Minibinder design against a Flavobacterium ribosomal subunit interface protein

The target was a ribosomal subunit interface protein from Flavobacterium, possibly a single domain of it.

Target sequence: MQVTIHTDNHIENSDRRETYFNEVINQKLKRFDDFITALEVHVTDENSKDRTGNADIRCQIEARINGKSPLSATCHADTVEKAIGGCIEKIKHALEHTYDKMRSH

Starting 72-residue minibinder: NSERNRKLYKRRLSYIREDAIEEKRKNGRINMKALKDLLELVLSLVEDDPEEIREEMRRIAREIIEEAKRLN

Folding the sequences together gives this model.
Amino acid sequence: MQVTIHTDNHIENSDRRETYFNEVINQKLKRFDDFITALEVHVTDENSKDRTGNADIRCQIEARINGKSPLSATCHADTVEKAIGGCIEKIKHALEHTYDKMRSH
Amino acid sequence: NSERNRKLYKRRLSYIREDAIEEKRKNGRINMKALKDLLELVLSLVEDDPEEIREEMRRIAREIIEEAKRLN
């Protein structure tokens, strides 16, 4: 499947970490390859200007499905990795529900 | 195919370890929270593999964390 990752300007380490994220996404969602046409990931730092220093990273994943309305999931965490990981699990569960209803198993 | 996955997982964990060592060298410290979360994310890939492989990958990840702690 085609995966696009958009990160906020304030988020560092995009090159190598995007490679890791892309690999994890493709492997965890591999069984949906014939179902998903495109997957878009948006990562933003909600507290980049917060003087308290508490991190609030928001991840949103939208999965485009062949012939159907897209599925979406959102997760907040204090690291990019955890926000993406939680969001992957949420979109995976949504896809499993939809996919199982469409395919006999 | 589980044996091929074992080699692939080990290589990915080794790259994460080397990235952490380089982060220490370049920035003077390792972001331990990000490292632990990245390792946990990669470990989620082995959830469907045999227990032997899952235990091995968890052990390797723990060793990476302990090494990073010593470097910090």
């Amino acid at each position: 499947m085609q995966v696009t990752i958009h990160t906020d300007n304030h988020i560092e380490n995009s090159d190598r970490r995007e490679t890791y994220f892309n690999e994890v996404i493709n492997q965890k969602l591999k069984r949906f390859d014939d179902f998903i046409t495109a997957l878009e990931v948006h990562v933003t730092d909600e507290n980049s200007k917060d003087r308290t220093g508490n991190a609030d990273i928001r991840c949103q994943i939208e999965a485009r499905i062949n012939g159907k309305s897209p599925l979406s999931a959102t997760c907040h965490a204090d690291t990019v990795e955890k926000a993406i990981g939680g969001c992957i699990e949420k979109i995976k569960h949504a896809l499993e529900h939809t996919y199982d209803k469409m395919r006999s198993h | 195919n589980s044996e091929r996955n074992r080699k692939l997982y080990k290589r990915r964990l080794s790259y994460i370890r080397e990235d952490a060592i380089e982060e220490k060298r370049k920035n003077g410290r390792i972001n331990m929270k990000a490292l632990k979360d990245l390792l946990e994310l990669v470990l989620s890939l082995v959830e469907d593999d045999p227990e032997e492989i899952r235990e091995e990958m968890r052990r390797i990840a723990r060793e990476i964390i302990e090494e990073a702690k010593r470097l910090n």

The site was mostly helical. Target Tyr20, Phe21 and Val24 offered a hydrophobic surface, bordered by Arg16, Arg17, Glu23, Gln27, Lys28, Glu81 and Lys82, with Asp78 and Thr79 in a nearby loop. The binder met it with its first two helices. All structures and effects described here came from comparing computed models, not from measurement.

The first mutant had glycine in place of binder Glu18, and its predicted affinity was similar to that of the starting design. Neither residue made a steady contact with the target, and the starting design remained the current lead.

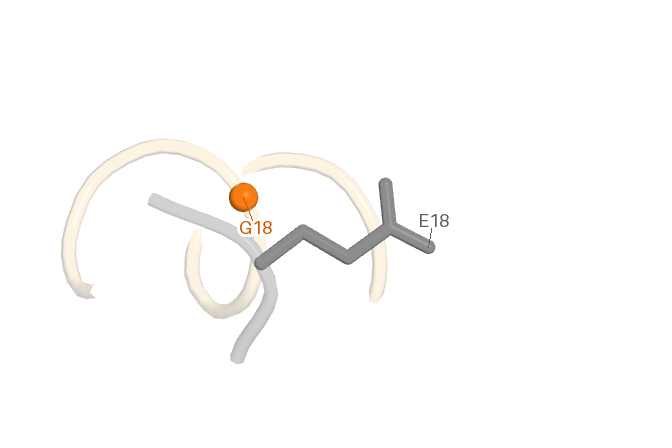
Glycine in place of Glu18, with no target residue near enough to draw; close-ups show the old side chain gray, the new one orange and target residues blue. Here and below, any dashes link polar atoms that lie close in one sampled model; the text follows the consensus of the predictions, so the two can differ.

With glutamine in place of binder Ala34 and glutamate in place of Ser44, predicted affinity went up. Gln34 packed against and hydrogen-bonded to target Glu81, which alanine had only grazed. Glu44 turned a hydrogen bond with target Lys28 into a salt bridge, though it lay near the like-charged target Glu89. Either mutation could have helped, and both were carried forward in the current lead.

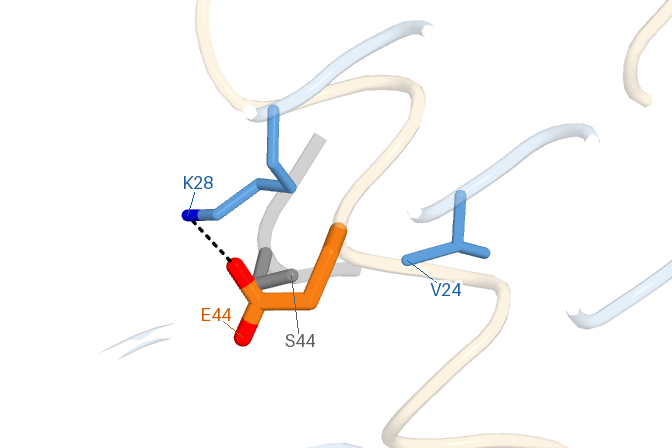
Glutamate in place of Ser44, with target Val24 and Lys28.

Tyrosine in place of binder Leu38, together with tryptophan in place of Glu44, was predicted to make a far looser partner. Leu38 had rested against target Tyr20 and Glu81, and Glu44 had paired with target Lys28. The mutant could not be placed reliably on the target. Two large rings may have crowded the interface, but their effects could not be separated.

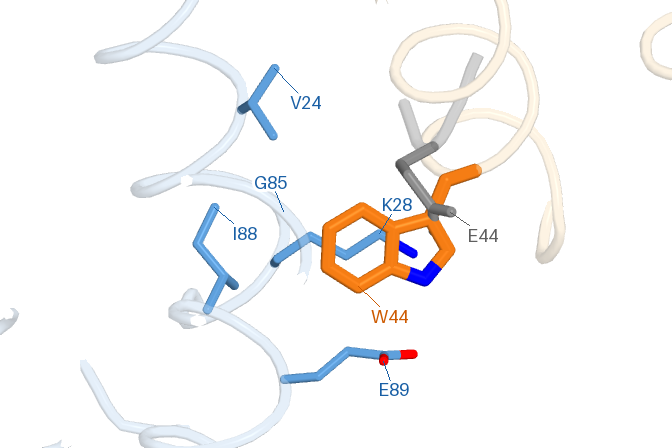
Tryptophan in place of Glu44, with target Val24, Lys28, Gly85, Ile88 and Glu89.

The mutant with methionine in place of binder Leu38 seemed, in the models, to bind far less strongly than the current lead. No dependable binding arrangement emerged. Methionine is hydrophobic like leucine, and the old contacts with target Tyr20 and Glu81 did not explain so large a drop.

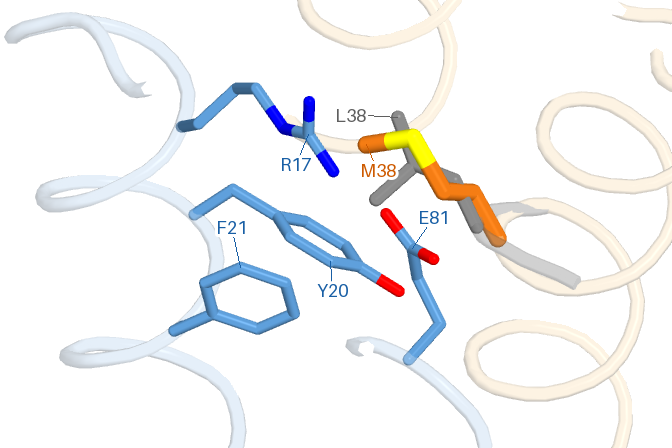
Methionine in place of Leu38, with target Arg17, Tyr20, Phe21 and Glu81.

Glycine in place of binder Glu18, now alongside Gln34 and Glu44, gave far lower predicted affinity. Glu18 still had no steady target contact to lose, yet the mutant's placement became uncertain. Glycine can weaken a helix, but that alone would not explain why the starting design had tolerated it.

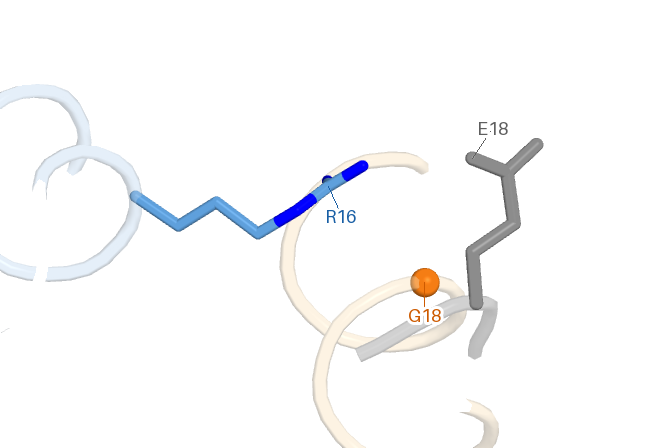
Glycine in place of Glu18, with target Arg16.

With glutamine in place of binder Lys33, predicted affinity fell sharply. The lysine had lain against target Asp78 and Thr79 and formed a salt bridge with Asp78, whereas glutamine only brushed Thr79. This loop probably favored a long, positive side chain, despite the nearby target Lys82.

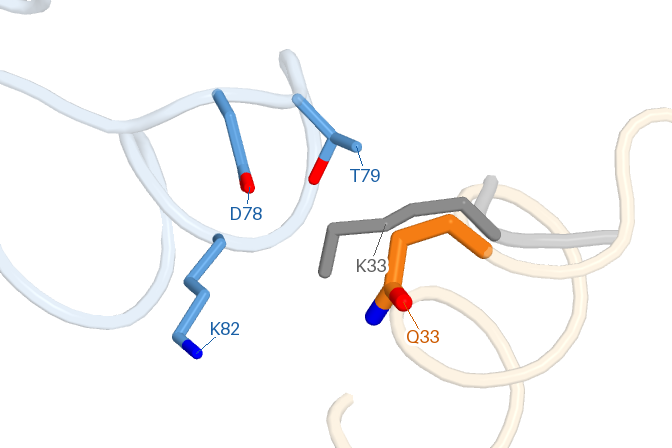
Glutamine in place of Lys33, with target Asp78, Thr79 and Lys82.

Putting leucine in place of binder Glu47 was expected to give the target a much looser partner. Glu47 had formed a salt bridge with target Lys28, which leucine could not supply, and the mutant found no convincing position on the target. The charge pair may have helped hold that lead in place.

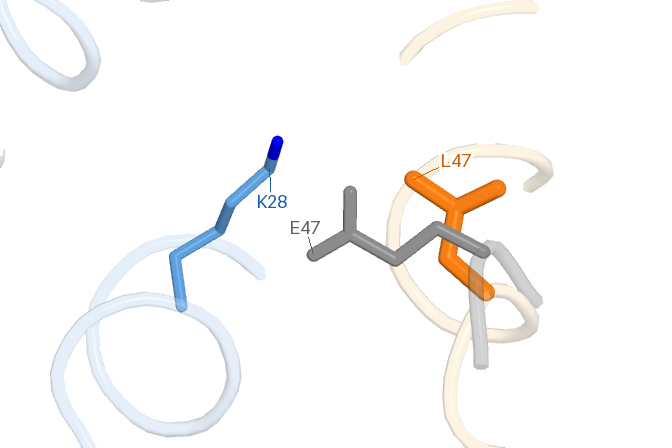
Leucine in place of Glu47, with target Lys28.

A mutant with valine in place of binder Leu41 and isoleucine in place of Leu45 appeared in the models to bind far less strongly. Val41 kept the contacts with target Phe21, Val24 and Glu81 and added Gly85. Ile45 stayed against target Glu23 and Val24 but lost Gln27. These modest changes hardly accounted for the drop, although both new residues branch close to the backbone and suit helices less well than leucine.

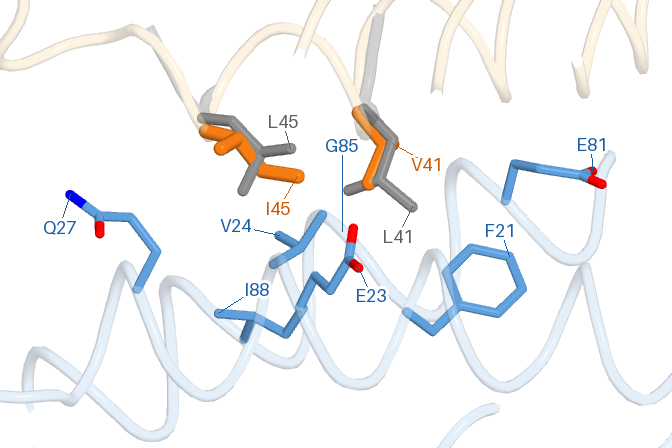
Valine in place of Leu41 and isoleucine in place of Leu45, with target Phe21, Glu23, Val24, Gln27, Glu81, Gly85 and Ile88.

For leucine in place of binder Arg12, predicted affinity was higher. Arginine had lain against target Tyr20 and paired with Glu23, while leucine packed against Tyr20 and Val24, probably a better match for that hydrophobic surface. The binder shifted: its Arg11 took over the salt bridge to target Glu23, its Asn5 and Leu8 reached target Gln27, and its Asp19 lost a salt bridge to target Arg16. This mutant became the current lead.

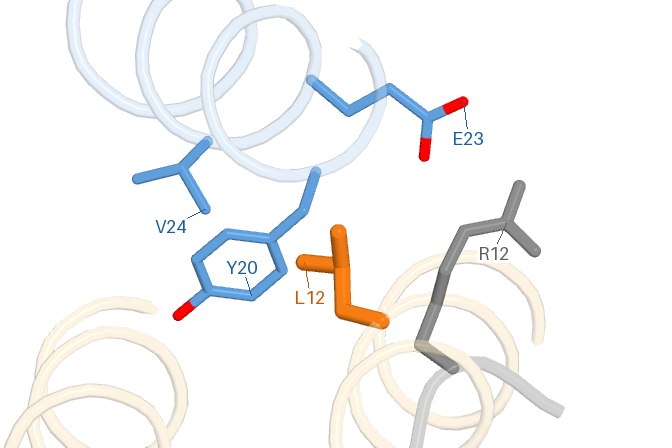
Leucine in place of Arg12, with target Tyr20, Glu23 and Val24.

With aspartate in place of binder Glu22 and isoleucine in place of Leu38, computed affinity went down. Asp22 gained a salt bridge to target Arg16, which glutamate had scarcely reached. Ile38 still touched target Tyr20, Phe21 and Glu81 but lacked the backbone hydrogen bond to Tyr20, and binder Arg11 lost its pairing with target Glu23. The losses may have outweighed the gain, though neither mutation was tested alone.

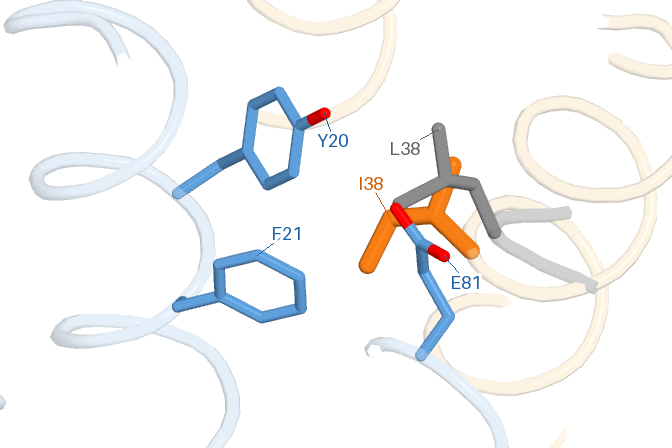
Isoleucine in place of Leu38, with target Tyr20, Phe21 and Glu81.

Glutamine in place of binder Asp19 was predicted to make a looser partner. In the current lead, Asp19 formed a salt bridge with target Arg17, while glutamine merely grazed Arg16. Binder Gln34 also lost its hydrogen bond to target Arg17, suggesting that the negative charge helped position that arginine.

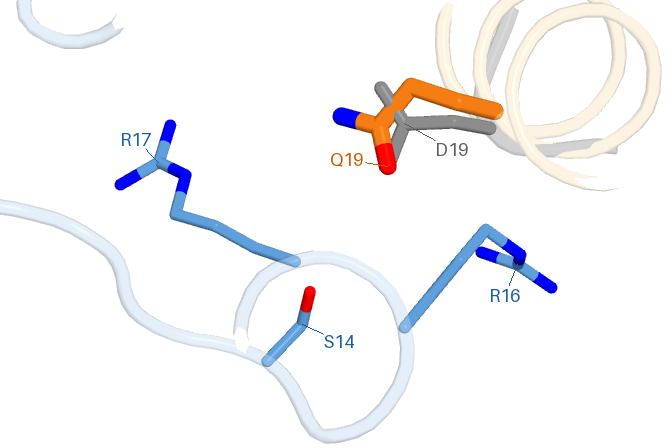
Glutamine in place of Asp19, with target Ser14, Arg16 and Arg17.

The mutant with tryptophan in place of binder Tyr15 and aspartate in place of Glu18 seemed likely to bind far less strongly. Tyr15 had covered target Arg16, Thr19 and Tyr20, but tryptophan kept only Tyr20. Glu18 by now had a salt bridge to target Arg16, which the shorter aspartate hardly reached. Either loss could have been responsible.

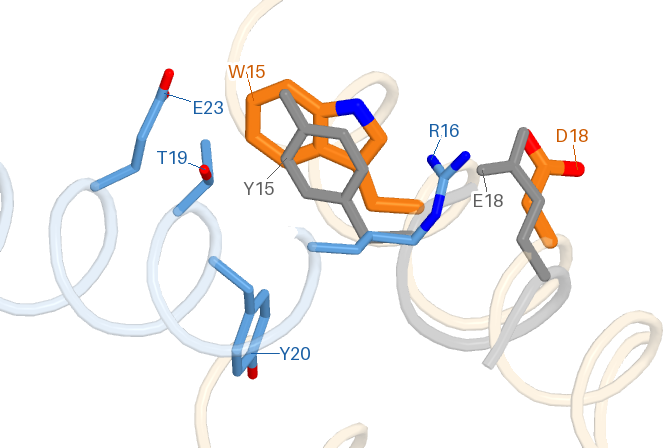
Tryptophan in place of Tyr15 and aspartate in place of Glu18, with target Arg16, Thr19, Tyr20 and Glu23.

Glutamine in place of binder Glu18 gave a predicted affinity similar to the current lead's, and was not kept. It still packed against target Arg16, with a hydrogen bond replacing the salt bridge. In this lead, reach may have mattered more than charge.

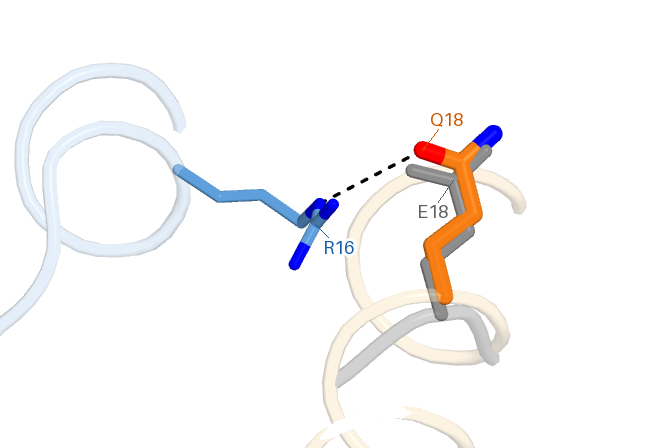
Glutamine in place of Glu18, with target Arg16.

With glutamine in place of binder Glu18 and glutamate in place of Gln34, predicted affinity held steady. Gln18 lay against target Arg16 without the salt bridge. Glu34 traded hydrogen bonds to target Arg17 and Glu81 for a salt bridge to Arg17 and a like-charge approach to Glu81. Attraction and repulsion may have canceled, and the lead was unchanged.

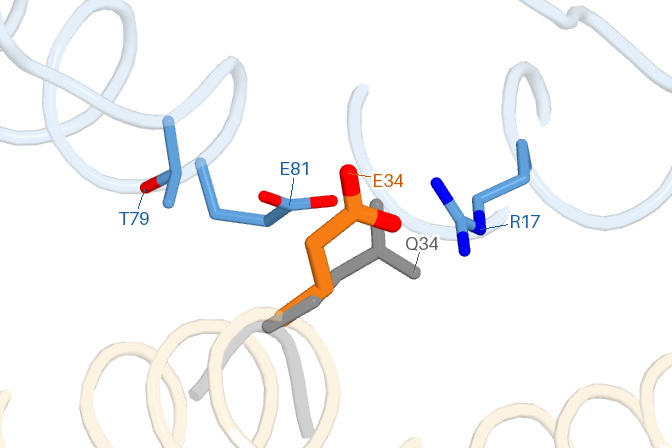
Glutamate in place of Gln34, with target Arg17, Thr79 and Glu81.

With phenylalanine in place of binder Leu8, the target was expected to find the binder a looser partner. Both side chains lay against target Glu23 and Gln27, but binder Leu12 lost target Val24, and binder Asn5 and Gln34 each lost a hydrogen bond. The larger ring may have nudged the first helix out of position.

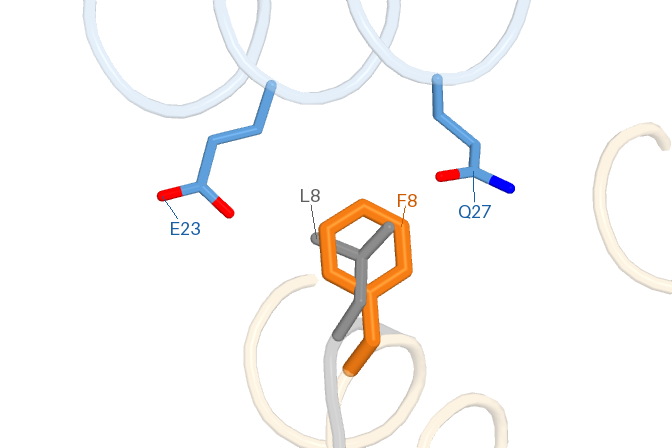
Phenylalanine in place of Leu8, with target Glu23 and Gln27.

A mutant with threonine in place of binder Leu8 and aspartate in place of Glu44 appeared in the models to bind about as strongly as the current lead, which was retained. Thr8 lost target Glu23 and only skimmed Gln27, while Asp44 gave up the salt bridge to target Lys28. Binder Tyr9 gained contact with target Gln27, and Asp44 avoided target Glu89, perhaps offsetting the losses.

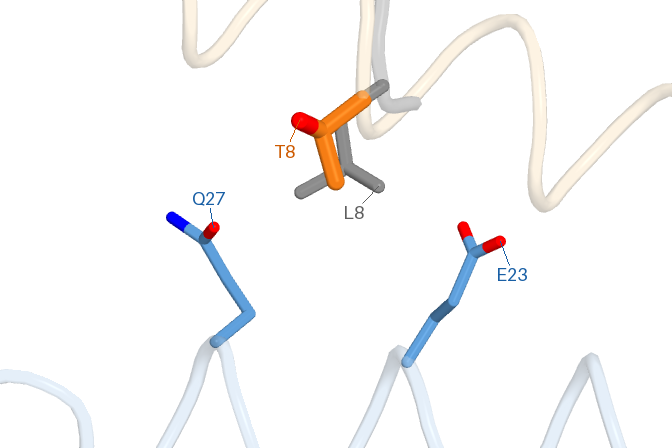
Threonine in place of Leu8, with target Glu23 and Gln27.

Methionine in place of binder Leu38, now alongside Leu12, gave higher predicted affinity and was kept. It preserved the packing on target Tyr20 and Glu81 and the backbone hydrogen bond to Tyr20, but lost Phe21. Binder Asp37 gained a salt bridge to target Lys82, and binder Leu41 exchanged target Phe21 for Glu81. Since the same mutation had fared badly before, its benefit probably depended on the shift that came with Leu12.

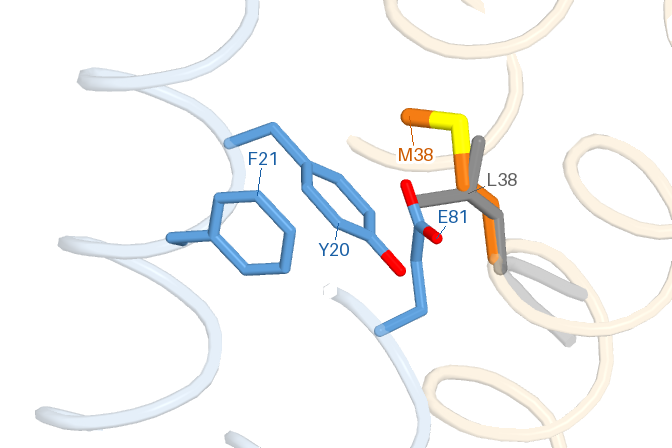
Methionine in place of Leu38, with target Tyr20, Phe21 and Glu81.

That mutant was the best design overall, carrying Leu12, Gln34, Met38 and Glu44. Its interface was modeled with confidence, and it was predicted to bind far better than the starting design.

Final sequence: NSERNRKLYKRLLSYIREDAIEEKRKNGRINMKQLKDMLELVLELVEDDPEEIREEMRRIAREIIEEAKRLN

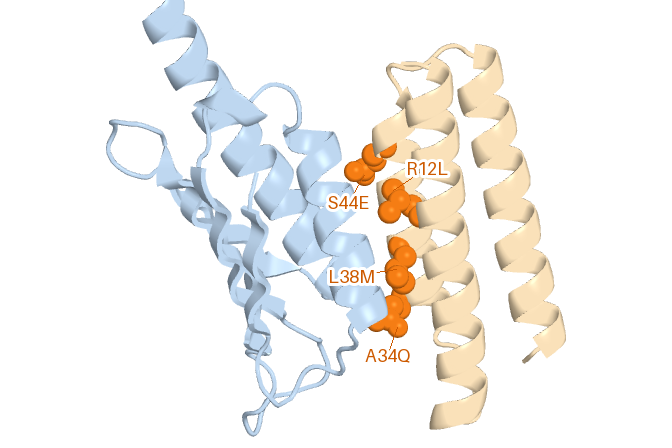
The whole final complex, with the target pale blue, the binder pale orange and side chains that differ from the start as orange spheres.

The predictions favored a hydrophobic core over target Tyr20 and Val24, formed by binder Leu12, Tyr15, Ile16, Met38, Leu41 and Leu45, with methionine preferred at 38 only once Leu12 was present. Around it, they favored a positive residue at binder position 33 for target Asp78, a negative one at 19 for target Arg17, and long polar side chains at 18 for target Arg16 and at 34 for target Arg17 and Glu81. Acidic residues at binder positions 44 and 47 suited target Lys28, although the salt bridge from 44 appeared dispensable.

The predictions disfavored neutralizing binder Lys33 or Asp19, leucine at 47 and phenylalanine at 8, and glycine at 18 was risky. Larger rings at 15, 38 and 44, and branching near the backbone at 38, 41 and 45, also fared poorly, but were tested only in double mutants.